# Designing a minibinder for a Characiphysae C-type lectin domain-containing protein

Target sequence: MRDQIQTEKEKLQNKLSNIAEEFKNPEWISFRSSLYYMSAEEKDWIQSRDDCRNRGADLVIIKSREEQDFIEMLRRGNRAWIGLSDQTTEGTWKWVDGTALTTDFWWSREPNNFNGNEDCVVTGYNPDDGRPVISILNTWNDDSCVSRSFWICEKNFPF

Starting binder sequence: QPFQFEGVDDADTEFYVNQLRRIYDRYNGDDDDDDLGGPTLEELFEMFQDYLEDNPGLSPDQAMLAFMSQQYDRAERRRRERQ

A model of the two together, with the target as the first chain:
């Protein structure tokens, strides 16, 4: 019993230390009323979303040109998942908070094929030819949700 | 003369200059108004250099993200004042 209690105390102390270090971590960057995290690894869209939610956030929602410009700086040239998909209702784009797409920054006038495919949105990458999208503003493309990409999390500013 | 930032590798300098171009566009390239009141690209370069020197505890990426946020707020306030 005493040895088990000491072991559990050490586990809790390690968890608290890791949490405290995460709050000191400069990986969360503030912009306007939100904090943003750029991943250092690649995952599929669902795994990426799960990572954001485990951090108390969700995949980024982009609602303005200024936010789009900031995301483009933050990703540096790496393609990144954003919180937009048509997985809930095929052919209908929705953000991870359930709101419908309004302002968009698609690389082309037409997102790719909606027919029969569940698609997720990546910024900065054209999956058709594998090259980075080179544009000041219009960088979004749809890709299979099981593809691997970096991702960006967003959470409300904690104050 | 190519821009060079103190404390930033030459290979990264073009990346930061491209971010300053985004900021410049928010001041001057958003509308077809011919107002010349926003900072030039050269002025933005000097302002960012000063920002780096004033904030030595920030990495260049952290400094650019903060500077971009400040400049976008300033550009928006300026746009409202012109209307």
């Amino acid at each position: 019993m005493r040895d088990q209690i000491q072991t559990e105390k050490e586990k809790l102390q390690n968890k608290l230390s890791n949490i405290a270090e995460e709050f000191k971590n400069p990986e969360w960057i503030s912009f306007r009323s939100s904090l943003y995290y750029m991943s250092a690894e690649e995952k599929d869209w669902i795994q990426s979303r799960d990572d954001c939610r485990n951090r108390g956030a969700d995949l980024v929602i982009i609602k303005s040109r200024e936010e789009q410009d900031f995301i483009e700086m933050l990703r540096r040239g790496n393609r990144a998942w954003i919180g937009l998909s048509d997985q809930t209702t095929e052919g209908t784009w929705k953000w991870v908070d359930g709101t419908a797409l309004t302002t968009d920054f698609w690389w082309s006038r037409e997102p790719n094929n909606f027919n029969g495919n569940e698609d997720c949105v990546v910024t900065g990458y054209n999956p058709d030819d594998g090259r980075p999208v080179i544009s000041i503003l219009n960088t979004w493309n749809d890709d299979s949700c099981v593809s691997r990409s970096f991702w960006i999390c967003e959470k409300n500013f904690p104050f | 003369q190519p821009f060079q930032f103190e404390g930033v590798d030459d290979a990264d300098t073009e990346f930061y200059v491209n971010q300053l171009r985004r900021i410049y566009d928010r001041y001057n390239g958003d509308d077809d108004d011919d107002d010349l009141g926003g900072p030039t690209l050269e002025e933005l370069f000097e302002m960012f250099q000063d920002y780096l020197e004033d904030n030595p505890g920030l990495s260049p990426d952290q400094a650019m993200l903060a500077f971009m946020s400040q400049q976008y707020d300033r550009a928006e306030r300026r746009r409202r004042e012109r209307q």

All structures and binding outcomes described here are computed predictions, not measurements.

## The surface around target Met73

The first mutant combines Phe15 to Leu with Asp25 to Arg, both in binder helix 1, and is predicted to destabilize the complex. Phe15 rests against target Met73 and Arg76, while Asp25 only grazes target Arg65. The mutant cannot be placed reliably, and neither mutation can be blamed alone.

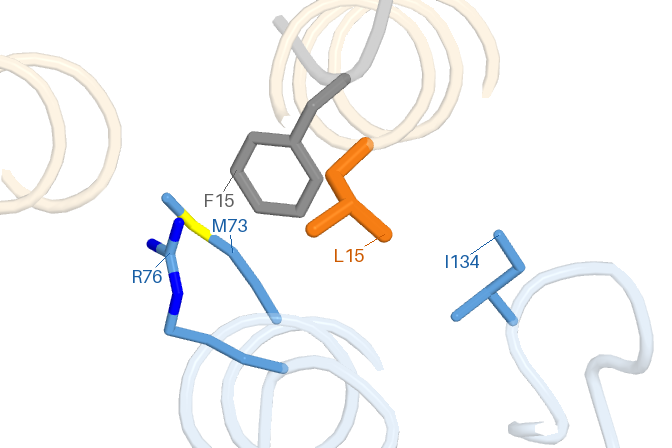
Phe15 to Leu near target Met73, Arg76 and Ile134, with the old side chain gray, the new one orange and target residues blue. The close-ups each come from a single predicted structure, whose polar contacts are dashed; only those that persist from model to model count as bonds in the text.

With Met68 to Phe, in binder helix 3, the modelled interface deteriorates. The methionine lies against target Phe70 and Met73. No dependable pose emerges for the mutant, but a rigid ring may fit this hydrophobic patch less well than a flexible chain.

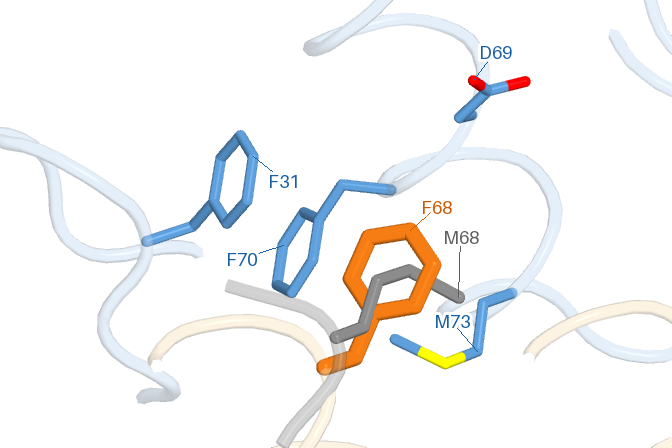
Met68 to Phe beside target Phe31, Asp69, Phe70 and Met73.

Pairing Gln19 to Lys with Tyr72 to Val is expected to hurt badly. Binder Gln19 touches target Met73, and binder Tyr72 packs against target Glu66 and Asp69, hydrogen bonding to the latter. Valine has neither the reach nor the hydroxyl, though the pose is uncertain and the lysine may also contribute.

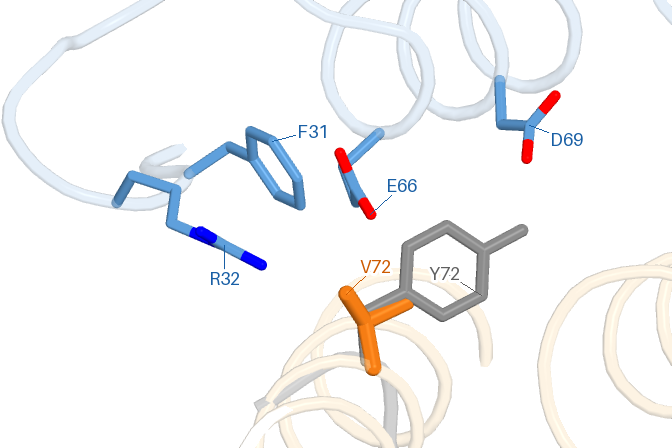
Tyr72 to Val, laid onto the parent's pose, near target Phe31, Arg32, Glu66 and Asp69.

Asp61 to Asn is predicted to destabilize the complex. This helix 3 aspartate contacts target Met73 and forms a salt bridge with target Arg76. Asparagine is similar in size but neutral, so the lost charge is the likely cause, although the mutant's placement is unresolved.

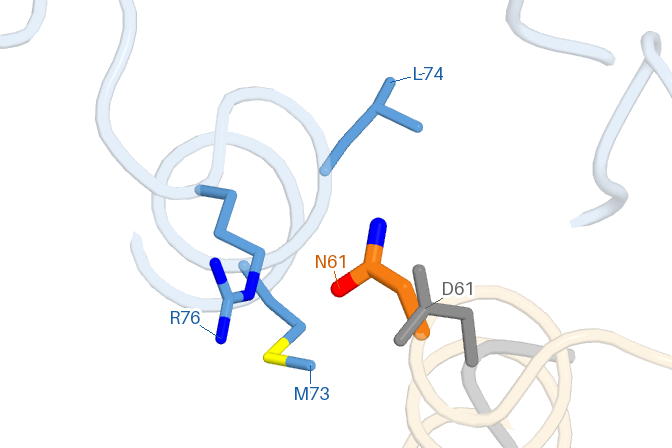
Asp61 to Asn beside target Met73, Leu74 and Arg76.

Met68 to Ala is expected to hurt, and yields no trustworthy pose. A methyl group probably cannot cover target Phe70 and Met73 as methionine does. Alongside the phenylalanine result, this suggests that the site needs both length and flexibility.

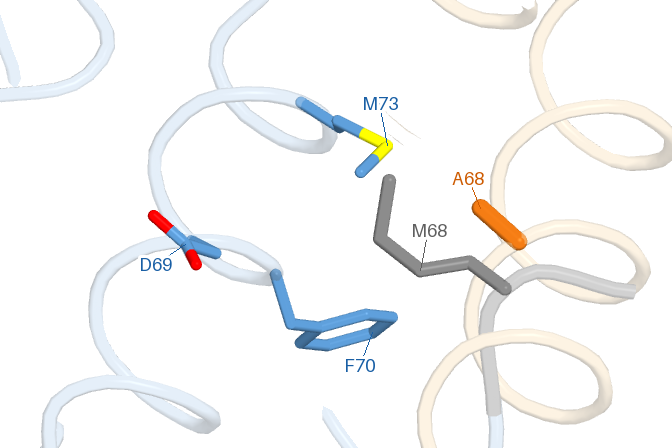
Met68 to Ala near target Asp69, Phe70 and Met73.

## The rim near target Ile29

When Gln62 to Arg and Ala66 to Gln enter helix 3 together, the modelled interface improves. Gln62 brushes target Pro26, whereas Arg62 brushes target Trp28 and Ile29. Neither residue at binder position 66 makes lasting contact. Elsewhere, binder Asp61 settles against target Arg76, which loses its hydrogen bond to binder Tyr16. These shifts do not clearly explain the gain or assign it to either mutation. Both are carried into the parent sequence, the best design so far.

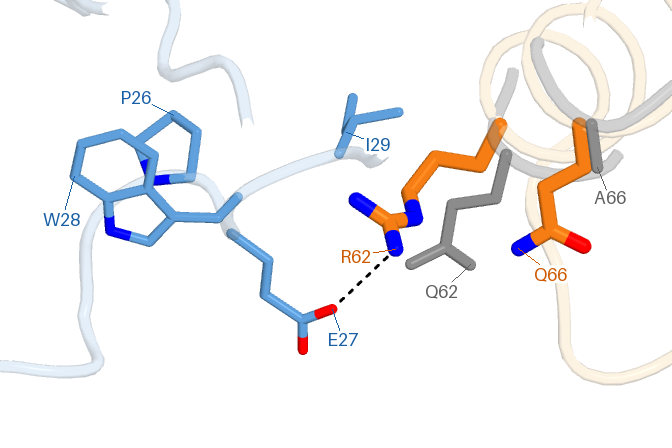
Gln62 to Arg and Ala66 to Gln, with target Pro26, Glu27, Trp28 and Ile29.

## Binder helix 1 against the target helix

Phe15 to Val is predicted to stabilize the complex greatly. The phenylalanine contacts target Met73 and Arg76, while valine reaches only Met73. Binder Tyr16 now packs against Met73 as binder Gln19 leaves it, and binder Arg22 picks up target Leu137. A compact side chain may let the helix seat better, a benefit not seen with the longer leucine in its double mutant. Val15 joins the parent sequence.

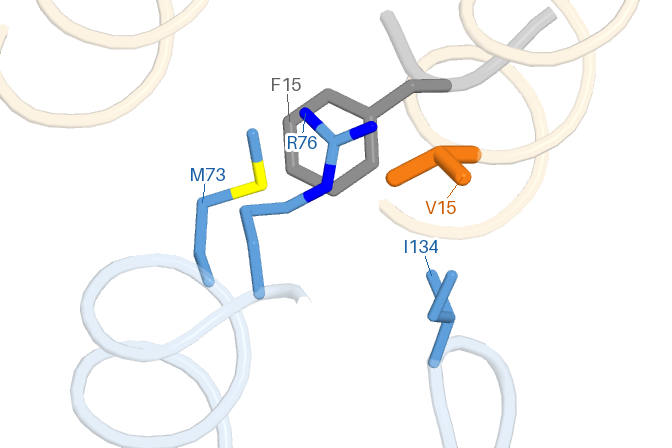
Phe15 to Val beside target Met73, Arg76 and Ile134.

The combination of Val15 to Lys and Tyr16 to Trp makes the modelled interface deteriorate sharply. Both original binder residues lean on target Met73, and the mutant has no reliable pose. Positive charge near target Arg76, a bulkier ring, or both could be responsible.

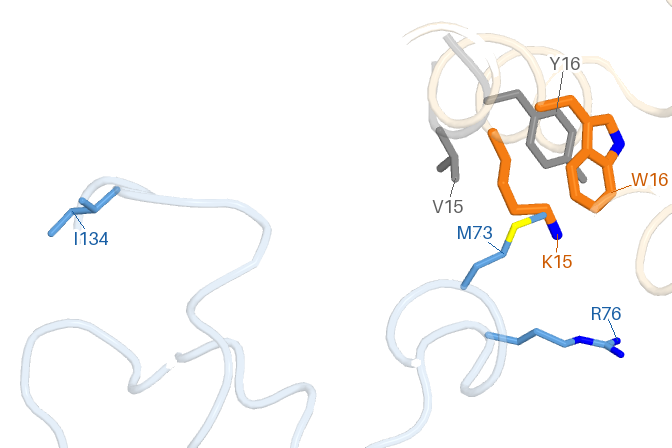
Val15 to Lys and Tyr16 to Trp near target Met73, Arg76 and Ile134.

Gln19 to His is expected to help. The glutamine only skims target Asp69, but histidine hydrogen bonds to it and packs against target Asp69, Glu72 and Met73. A polar ring seems well suited to this boundary between acidic and hydrophobic surface. Although binder Val15 leaves Met73, and target Arg32 loses its salt bridge to binder Asp73 and lies close to binder Arg26, His19 is kept in the parent sequence.

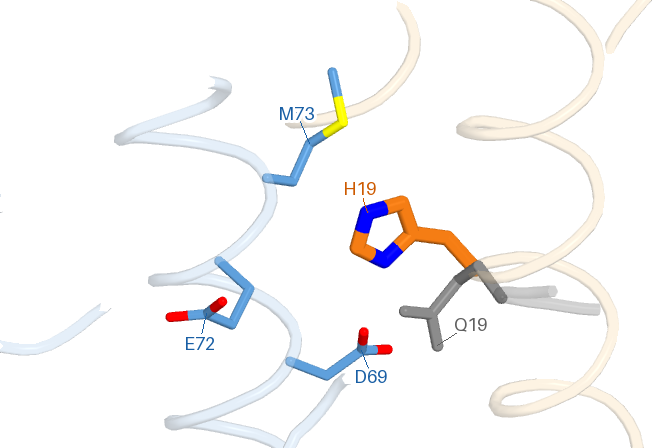
Gln19 to His beside target Asp69, Glu72 and Met73.

## Binder helix 3 and its polar neighbors

Leu65 to Phe is predicted to destabilize the complex severely. Both side chains contact target Ile29, Phe70, Met73 and Leu74, so the partners alone do not explain the loss. Binder Arg62 shifts from target Ile29 to Glu22, perhaps a sign that the ring is too large for the pocket.

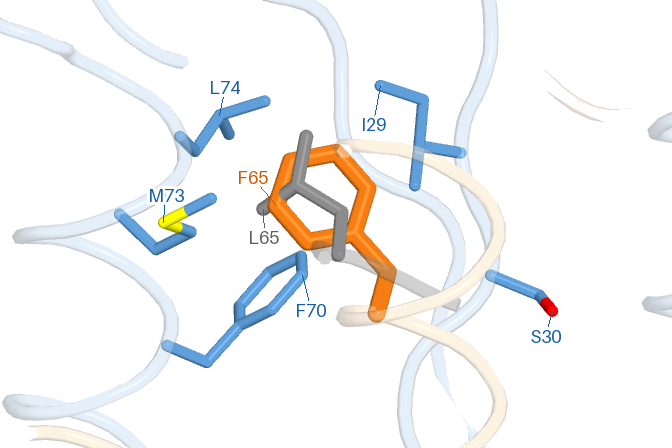
Leu65 to Phe among target Ile29, Ser30, Phe70, Met73 and Leu74.

Asp73 to Ile leaves the modelled interface about as good as before. In the parent sequence, this binder aspartate now forms a salt bridge with target Lys15, whereas isoleucine finds no consistent partner. The bridge apparently contributes little, and the mutation is not adopted.

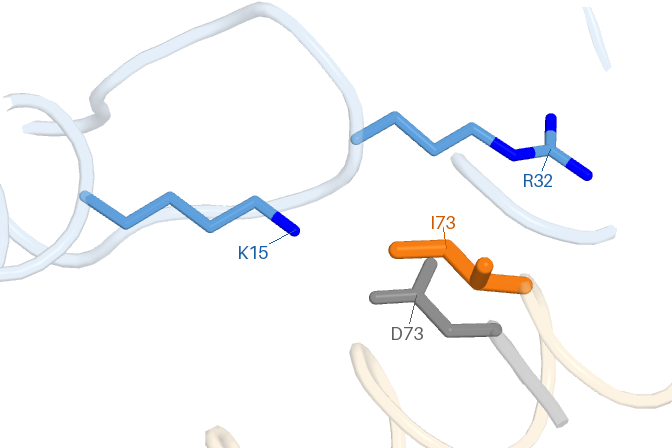
Asp73 to Ile near target Lys15 and Arg32.

Changing binder Ser69 to Asp is expected to make little difference. Like serine, the aspartate touches target Phe31, and it adds a salt bridge with target Lys15 and a hydrogen bond to the backbone of target Arg32. The cost of stripping water from a charged group may offset these bonds. Serine stays.

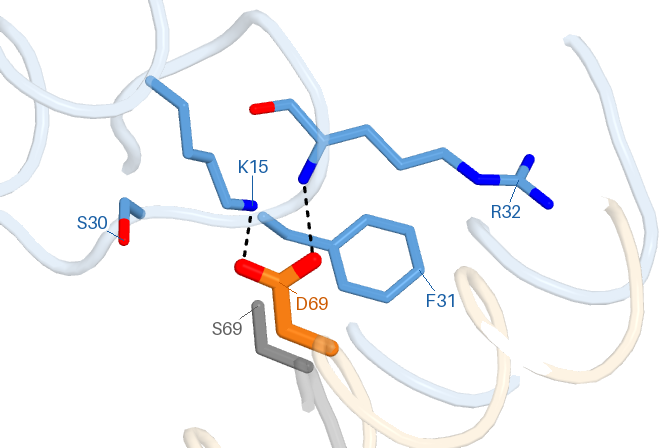
Binder Ser69 to Asp beside target Lys15, Ser30, Phe31 and Arg32.

Asp61 to Glu is predicted to be roughly neutral and is not retained. Glutamate keeps the packing against target Met73 and Arg76 but loses the salt bridge to Arg76. Since asparagine is expected to hurt here, negative charge may matter more than one exact bridging geometry.

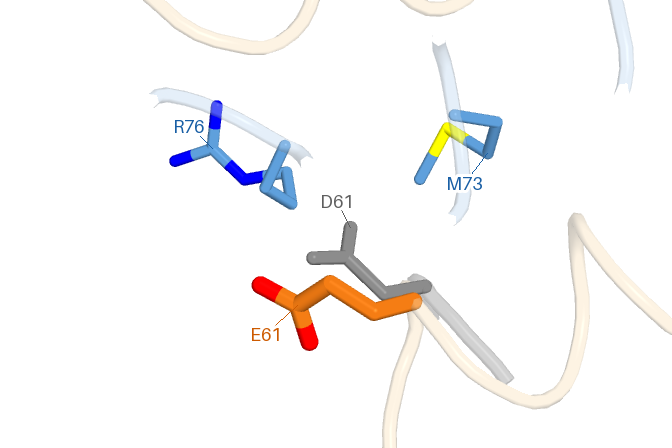
Asp61 to Glu beside target Met73 and Arg76.

With Asp73 to Asn, predicted stability is essentially unchanged, so the parent sequence stands. The binder gives up its salt bridge with target Lys15, and asparagine merely grazes target Arg32. As with isoleucine, the charge seems dispensable.

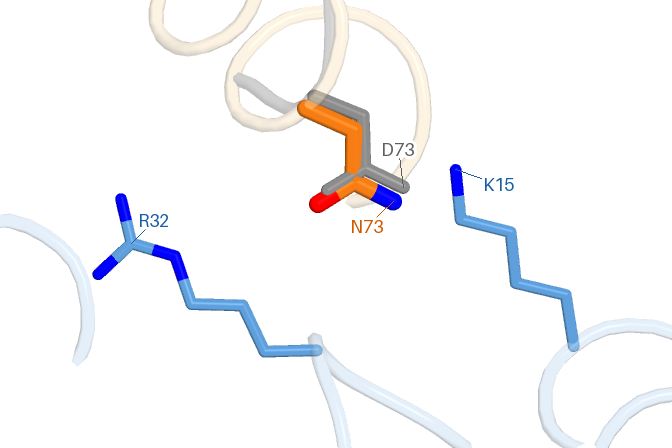
Asp73 to Asn near target Lys15 and Arg32.

## Binder helix 1, from target Met73 to the Ile136 loop

Tyr16 to Phe is expected to hurt substantially, and the mutant cannot be positioned with confidence. Binder Tyr16 packs against target Met73, and only its hydroxyl is removed. That group evidently matters, but the contacts do not show why, since its earlier hydrogen bond to target Arg76 is absent from the parent.

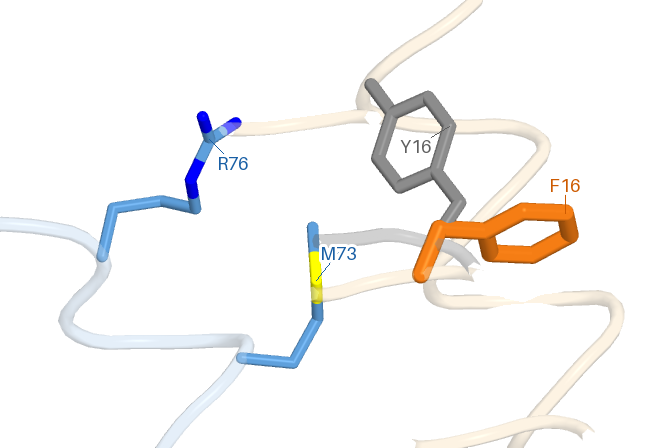
Tyr16 to Phe, laid onto the parent's pose, near target Met73 and Arg76.

The modelled interface deteriorates with Arg22 to Leu. The binder's arginine packs against target Asp69, Ile136 and Leu137 and forms a salt bridge with Asp69. Leucine loses the bridge and the Leu137 contact, and binder His19 also lets go of Asp69. Although binder Val15 gains packing on target Met73 and Arg76, arginine's length and charge appear to be worth more.

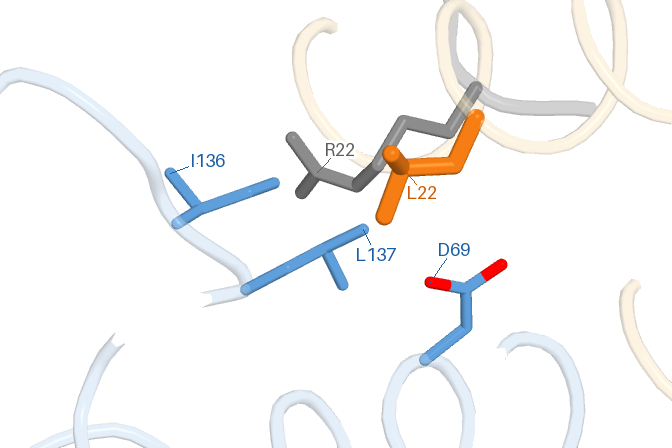
Arg22 to Leu beside target Asp69, Ile136 and Leu137.

## What the target asks of a binder

The best design carries Phe15 to Val, Gln19 to His, Gln62 to Arg and Ala66 to Gln. Its modelled pose is confident, and it is predicted to form a far more stable complex than the starting binder.

Final binder sequence: QPFQFEGVDDADTEVYVNHLRRIYDRYNGDDDDDDLGGPTLEELFEMFQDYLEDNPGLSPDRAMLQFMSQQYDRAERRRRERQ

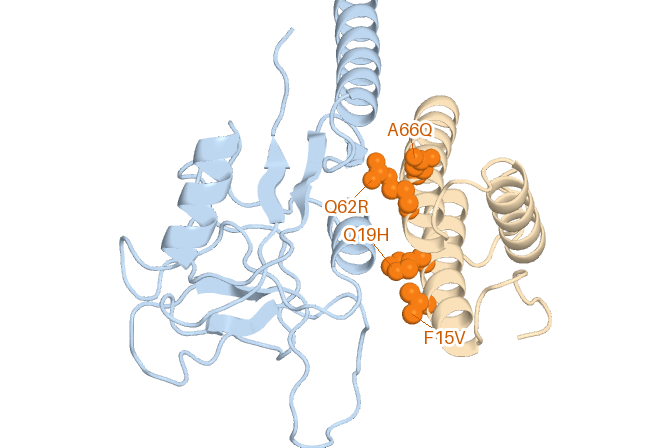
The whole final complex, with the target pale blue, the binder pale orange and side chains that differ from the start as orange spheres.

The predictions favor a closely fitted hydrophobic center around target Phe70 and Met73, covered by leucine at binder position 65 and methionine at 68. Nearby, they favor compact valine at binder position 15, even though it ends without steady target contact, and tyrosine at 16.

Around that center, target Asp69 is best served by binder His19 and Arg22, with the arginine also reaching target Ile136 and Leu137. Binder Tyr72 hydrogen bonds to Asp69 too, though it is altered only in a double mutant. Target Arg76 favors an acidic residue at binder position 61. In the final model, binder Arg62 forms a salt bridge with target Glu22 and contacts target Pro26 and Ile29, but its benefit is not separated from that of Gln66. Binder positions 69 and 73 tolerate the substitutions tried.

The predictions argue against phenylalanine at binder positions 15, 65 or 68, shortening Met68, removing the Tyr16 hydroxyl, and neutralizing Asp61 or Arg22.